Researcher: The target is a DUF4145 domain-containing protein from Pseudomonas, with this sequence: MFDPEDIDPDYISFLWSVYHCRQSPSAEEYLDFARQDLTDGNTPRHLINALSNAKRALHMRMEDVCLGFGAVSLKRLRNFHALSEYLKKCGLPSLSVLEKLNKARNDTEHDFTVPEQEMVEIYIDVAHLFLSATDRWSGRHPCDIEIDHKNEAGDRWLREVNFHWRKGSVTLKINGKDSQRYEYPHSVTYTNKDPEFFKWVTFATKHSI

The starting binder is: MSLEEYIEEYKEGTKALDRGIKFFKKKLEENTGNKKWYKLMIEELEEFKKEINEQTEQVIKKYEK

A model of the two together, with the target as the first chain:
Amino acid sequence: MFDPEDIDPDYISFLWSVYHCRQSPSAEEYLDFARQDLTDGNTPRHLINALSNAKRALHMRMEDVCLGFGAVSLKRLRNFHALSEYLKKCGLPSLSVLEKLNKARNDTEHDFTVPEQEMVEIYIDVAHLFLSATDRWSGRHPCDIEIDHKNEAGDRWLREVNFHWRKGSVTLKINGKDSQRYEYPHSVTYTNKDPEFFKWVTFATKHSI
Amino acid sequence: MSLEEYIEEYKEGTKALDRGIKFFKKKLEENTGNKKWYKLMIEELEEFKKEINEQTEQVIKKYEK
Repeated sequence: MFDPEDIDPDYISFLWSVYHCRQSPSAEEYLDFARQDLTDGNTPRHLINALSNAKRALHMRMEDVCLGFGAVSLKRLRNFHALSEYLKKCGLPSLSVLEKLNKARNDTEHDFTVPEQEMVEIYIDVAHLFLSATDRWSGRHPCDIEIDHKNEAGDRWLREVNFHWRKGSVTLKINGKDSQRYEYPHSVTYTNKDPEFFKWVTFATKHSI
Repeated sequence: MSLEEYIEEYKEGTKALDRGIKFFKKKLEENTGNKKWYKLMIEELEEFKKEINEQTEQVIKKYEK
């Protein structure tokens, strides 16, 4: 069976699909609001608003990226931890640091907690880097990997990989050497319930730069 | 965004992460509060910084290729 680790990334090419980016304000604009809130002052109101805007920016980007890489729906990704775990499976930077910040705040205070300015600044900085790290998939995603046939060896080879992001699946198209065998070409499909799906997604996020 | 702009944003972001790490290290030196949590936050910030650095190096390599 073909594994992403067996593919030489120097002998592939990506085809990209484009989709319309949606909202105004964007995730970037909400993060700018957070920075503006801190520039305007450091009163409880400014700190609360800054954190809220930064969380909104991050949440929007996390949801967009999860859906863009095959989550299909957010029904099983109802909280920050679930979103962060999905992103991690896709080979994207871990947001564990923000989980720890969120948990500490929740554990120490319920409603109307005034966050410490240094914690707000850290949240904004991590969110900023995450937005930067995922910017290349804002509005487009890799949809196909084409593999150079010149590297074919043995009786069968992987010809291409097709991502069906809206269905949460990936299909491997496999060619065979013997034209008399009706089992070639054939395909293998993995869904986002299979570990193999995430191995291929991770390959795509690592190499589709 | 140009490659130069990308690198500059990366440098500013990592300086910000270094400030956060320094903040928690100072909290450990003050020997007050939840030391276990401060150590965890330092570890988490260092790991995030490492992941961002690795991704950034891949982007730079792609542009230079």

Modeller: All structures and outcomes here are computed predictions, unverified by experiment.

Researcher: In the first trial, is binding predicted to be lost with the binder changes p.Glu9Thr and p.Gln55Tyr?

Modeller: Yes, predicted binding declines, so the start remains the working design. In the binder's first helix, position 9 trades a hydrogen bond to target Ser132 for contact with His128. In its second helix, Tyr55 keeps glutamine's hydrogen bond to the backbone of target Ala133 and also reaches Pro93 and Trp137. Either change could be responsible.

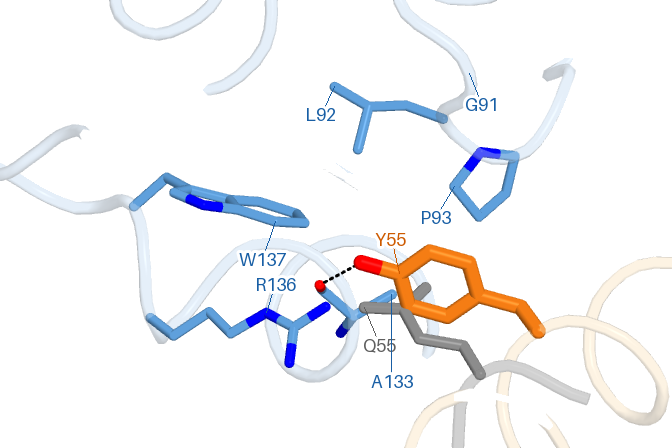
The p.Gln55Tyr change near target Pro93, Ala133 and Trp137, with the old side chain gray, the new one orange and target residues blue. Dashes in these pictures mark polar contacts in a single prediction; only those that persist from model to model count as bonds in the text.

Researcher: Does the variant with p.Tyr6Arg and p.Leu45Ala gain or lose modelled affinity?

Modeller: It loses a great deal, and both changes are dropped. Position 6, in the first helix, only grazes the target either way. Leu45, in the second, rests against target Val97, which alanine hardly reaches. Lost hydrophobic contact is a plausible cause, though the arginine may contribute.

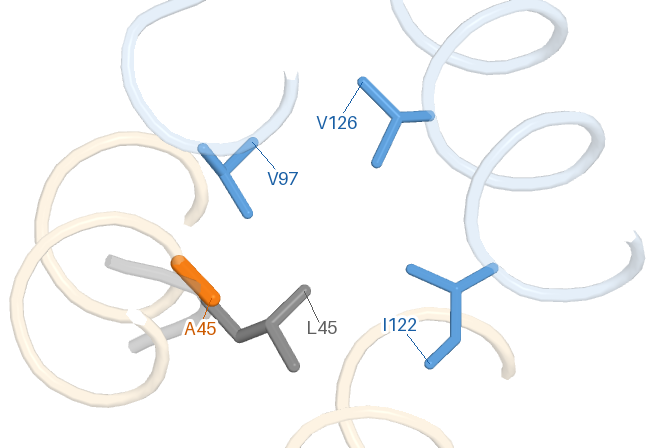
The p.Leu45Ala change with target Val97, Ile122 and Val126.

Researcher: Up, down or flat: predicted binding after p.Glu51Leu?

Modeller: Down, so Glu51 stays. From the second helix, it touches target Pro93 and hydrogen-bonds to the backbone of Ser94. Leucine lies against Leu92 and Pro93 but cannot make that bond, and binder Ile52 loses touch with Pro93. This target loop seems to suit a polar partner here.

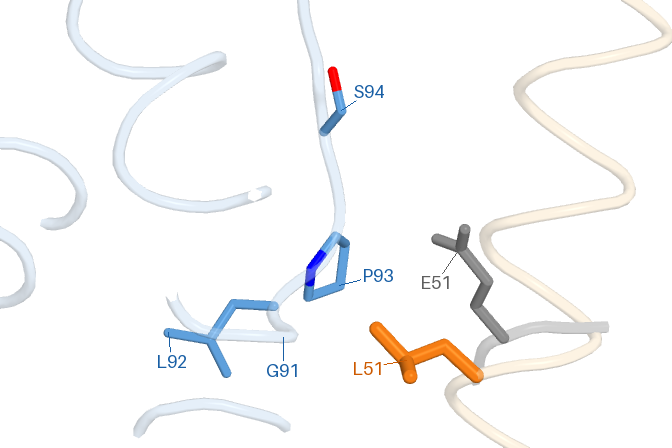
The p.Glu51Leu change beside target Leu92, Pro93 and Ser94.

Researcher: What is the expected affinity change for p.Leu45Gln?

Modeller: A large decrease, and the change is discarded. Leucine meets target Val97, but with glutamine the predicted arrangement is too uncertain to describe contacts. A polar amide is probably a poor match for this hydrophobic surface.

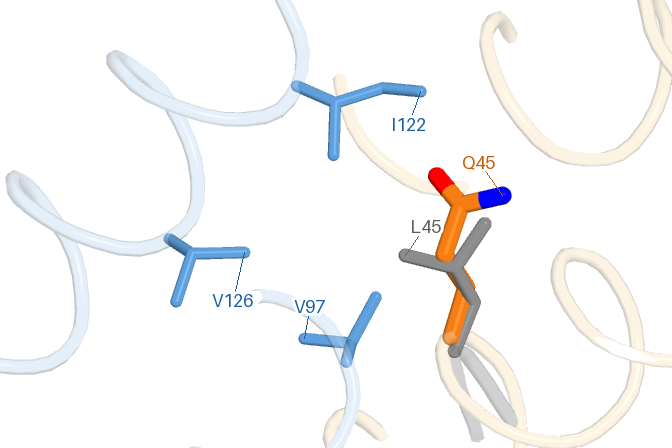
The p.Leu45Gln change with target Val97, Ile122 and Val126.

Researcher: Does the model show binding lost with p.Gln55Met?

Modeller: No, predicted binding is gained, and Met55 enters the working design. It gives up the hydrogen bond to target Ala133 but still touches that residue, and adds Pro93 and Trp137. A flexible, nonpolar chain appears to suit this patch. Tyrosine reached the same residues, but its companion change prevents a clean comparison.

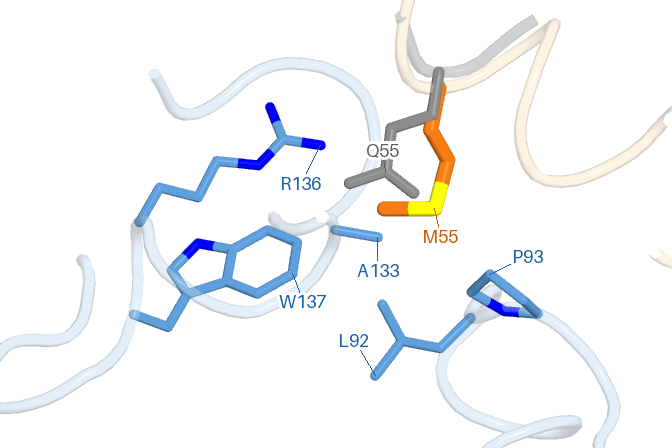
The p.Gln55Met change among target Pro93, Ala133 and Trp137.

Researcher: Explain whether p.Lys65Arg gains or loses predicted affinity compared with the working design.

Modeller: Neither; predicted affinity is roughly conserved, and Lys65 stays. At the binder's C-terminal tip, both positively charged side chains form a salt bridge with target Asp10, which likely makes them interchangeable.

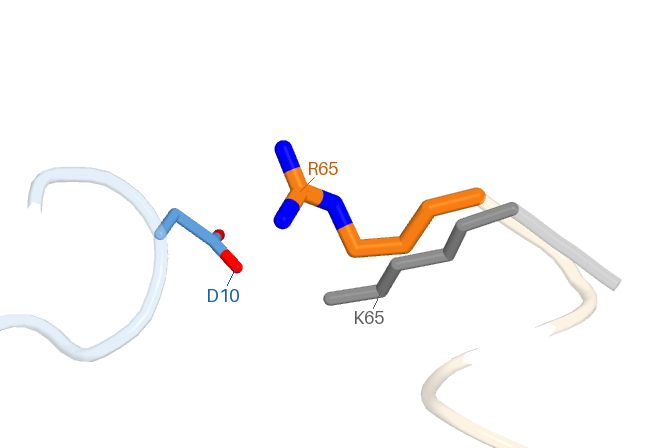
The p.Lys65Arg change next to target Asp10.

Researcher: Is computed binding up, down or flat after p.Phe48Tyr with p.Met55Gln?

Modeller: Down, and the pair is set aside. Midway along the second helix, Phe48 sits among target Pro93, Val97, Val126 and Leu129. Tyrosine swaps Pro93 for Ser94 and hydrogen-bonds to the backbone of Val126 and Phe130. Gln55 regains its bond to target Ala133 but loses Pro93 and Trp137. That reverses an earlier gain and could account for the decline.

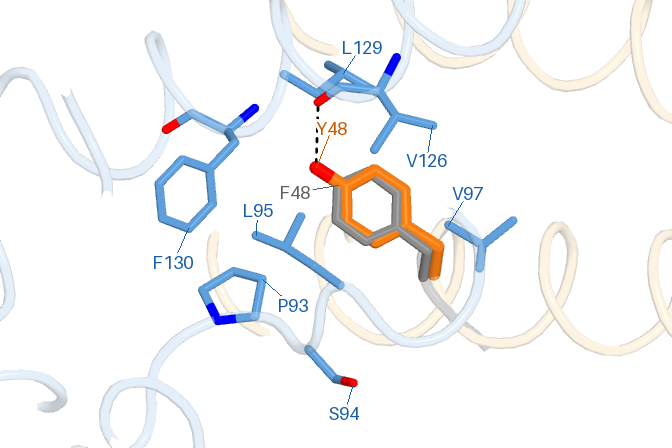
The p.Phe48Tyr change with target Ser94, Val97, Val126, Leu129 and Phe130.

Researcher: What affinity change is expected for p.Trp37Val?

Modeller: A decrease, so Trp37 is retained. Early in the second helix, its broad ring covers target Leu101 and Ala104, whereas valine reaches only Ala104. Binder Glu44 also loses contacts with target Ser96 and the Val97 backbone. Valine is presumably too small to cover this end of the interface.

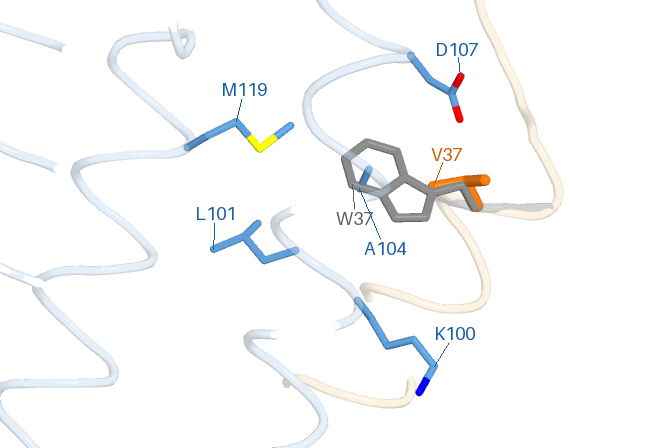
The p.Trp37Val change near target Lys100, Leu101 and Ala104.

Researcher: Is predicted binding lost with p.Phe48Gln?

Modeller: Yes, it declines sharply, and the working design is unchanged. Glutamine hydrogen-bonds to the backbone of target Ser94 but gives up the ring's contacts with Pro93, Val97, Val126 and Leu129. Salt bridges appear elsewhere, yet apparently cannot make up for vacating this hydrophobic pocket.

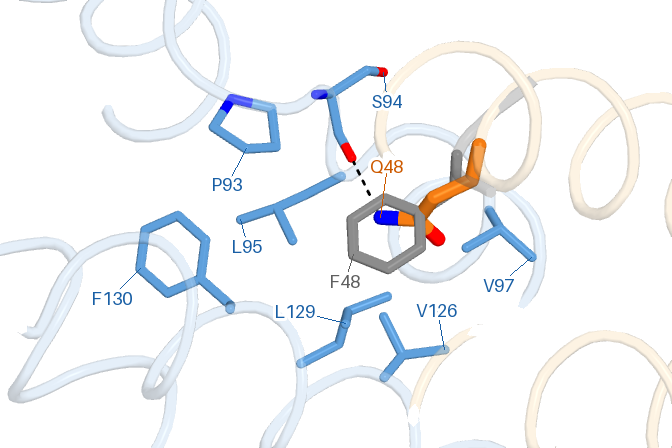
The p.Phe48Gln change with target Pro93, Ser94, Val97, Val126 and Leu129.

Researcher: Does p.Phe48Tyr on its own gain or lose modelled affinity?

Modeller: It gains affinity in the model, and Tyr48 joins Met55 in the working design. The ring keeps phenylalanine's partners and adds target Leu95, while the hydroxyl hydrogen-bonds to the backbone of Val126 and Phe130. Polarity seems useful here when a ring still fills the pocket. This also points to the return to Gln55 as the cost in the earlier pair.

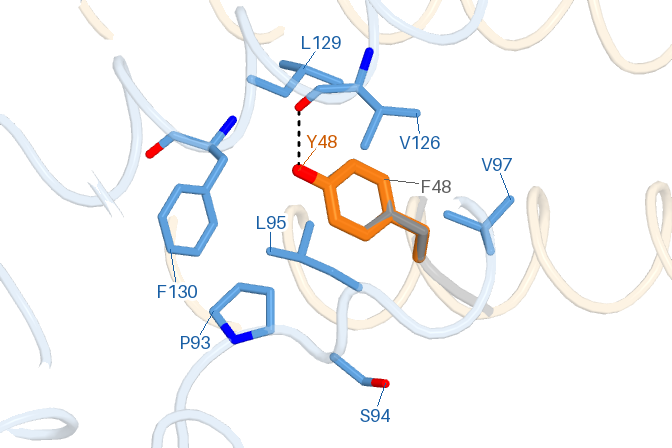
The p.Phe48Tyr change among target Pro93, Leu95, Val97, Val126, Leu129 and Phe130.

Researcher: Up, down or flat in the prediction: p.Tyr63Leu together with p.Lys65Glu?

Modeller: Down, and neither is kept. Position 63, late in the second helix, has no lasting target contact with either side chain. Glu65 loses the salt bridge to target Asp10 and now shares its negative charge. That is the more visible explanation, although an effect of Leu63 on the binder itself cannot be excluded.

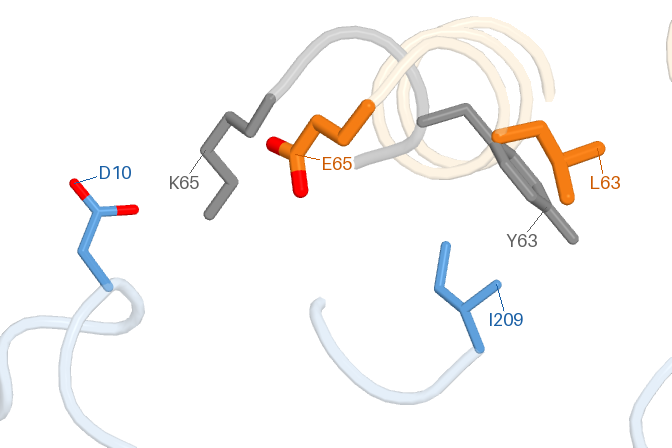
The p.Tyr63Leu and p.Lys65Glu changes with target Asp10 and Ile209.

Researcher: How is affinity expected to change with p.Met41Phe?

Modeller: It decreases, so Met41 remains. In the second helix, methionine lies against target Lys100 and Leu101, and phenylalanine adds Ala104. However, binder Trp37, a turn away, loses its contact with target Leu101 and a hydrogen bond to the Lys100 backbone. The rigid ring may be displacing its neighbor.

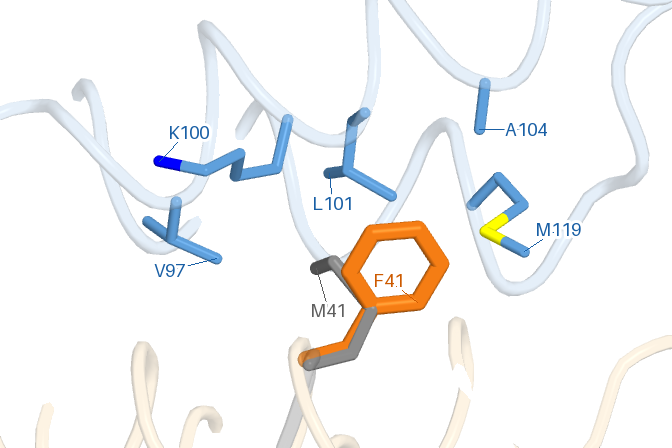
The p.Met41Phe change beside target Lys100, Leu101 and Ala104.

Researcher: Is modelled binding lost with p.Phe23Val and p.Ile52Met?

Modeller: No, modelled binding is gained, and both are carried forward. In the first helix, Phe23 touches target Glu118 and Met119, while valine merely brushes Glu118. In the second, Met52 keeps isoleucine's contacts with target Pro93 and Leu129 and extends to Phe130 and Ala133. The first helix also changes partners: binder Leu3 and Tyr6 gain target contacts, while Glu9, Ala16 and Leu17 lose some. Methionine's reach may help, but neither change can be credited separately.

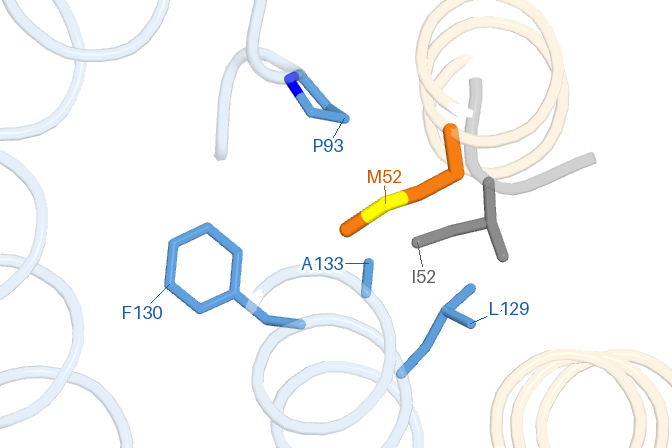
The p.Ile52Met change among target Pro93, Leu129, Phe130 and Ala133.

Researcher: Explain whether p.Glu9Tyr with p.Glu44Phe gains or loses predicted affinity.

Modeller: It loses heavily, and both glutamates stay. Tyr9 contacts target His128 and Ser132 and removes a negative charge near Asp135. In the second helix, Phe44 reaches target Val97, Leu98, Leu101 and Val126, but sacrifices glutamate's hydrogen bond to Ser96 and salt bridge with Lys100. Binder Leu3 and Tyr6 also lose contact with target Ile209. The missing polar bonds may matter, though either change could drive the loss.

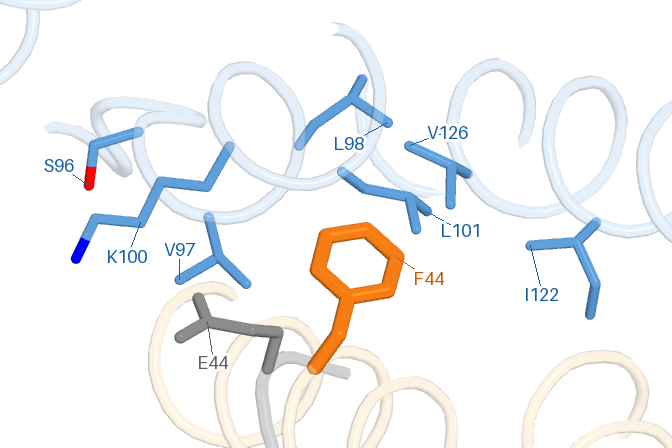
The p.Glu44Phe change with target Ser96, Val97, Leu98, Lys100, Leu101 and Val126.

Researcher: And after p.Leu45Phe, is predicted binding up, down or flat?

Modeller: Far down, so Leu45 is kept. Phenylalanine preserves leucine's contacts with target Val97 and Ile122 and adds Val126, so the local contacts do not explain the drop. Further away, binder Leu3 loses target Ile209 and binder Tyr6 loses target Ala133. The bulkier ring may shift how the helices sit.

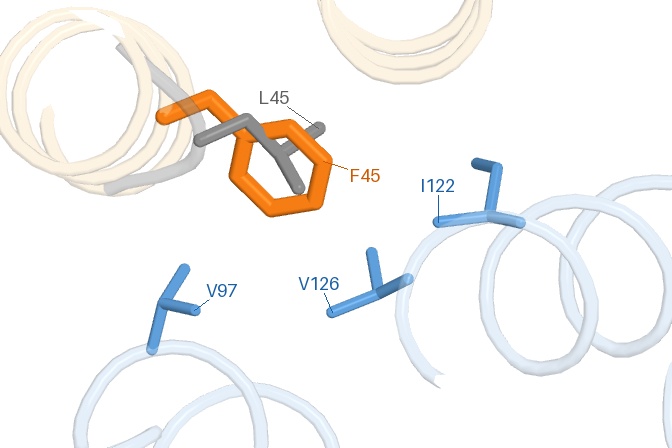
The p.Leu45Phe change with target Val97, Ile122 and Val126.

Researcher: Which design is best overall?

Modeller: The one carrying p.Phe23Val, p.Phe48Tyr, p.Ile52Met and p.Gln55Met, which is predicted to bind far better than the start, with a confidently modelled interface. Its sequence is: MSLEEYIEEYKEGTKALDRGIKVFKKKLEENTGNKKWYKLMIEELEEYKKEMNEMTEQVIKKYEK

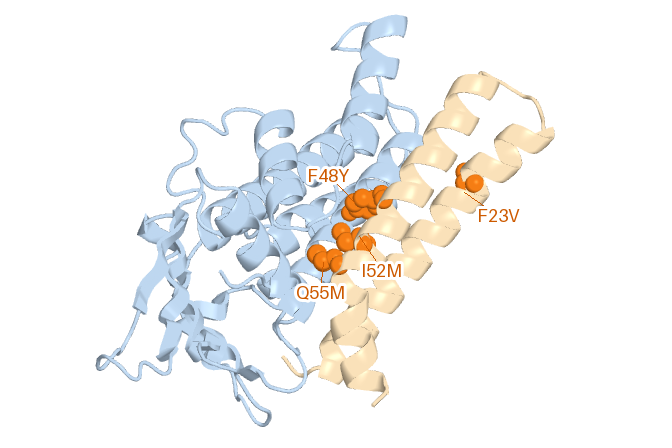
The final complex, with the target pale blue, the binder pale orange and side chains that differ from the start as orange spheres.

Researcher: What does this target want from a binder?

Modeller: The predictions favor a hydrophobic center on the binder's second helix. Position 48 prefers an aromatic ring among target Pro93, Val97, Val126 and Leu129, ideally tyrosine, which also bonds to the backbone. Position 45 favors leucine against target Val97 and Ile122. Methionine suits position 55, by target Ala133 and Trp137, and perhaps 52, though that gain is shared with Val23. Large Trp37 and flexible Met41 cover target Leu101.

Around that center, the predictions favor polar partners: binder Glu51 for the target's Ser94 backbone, probably Glu44 for target Ser96 and Lys100, and lysine or arginine at 65 for target Asp10. They argue against glutamine at 45 or 48, valine at 37, and phenylalanine at 41 or 45, where touching more of the target still comes with weaker predicted binding.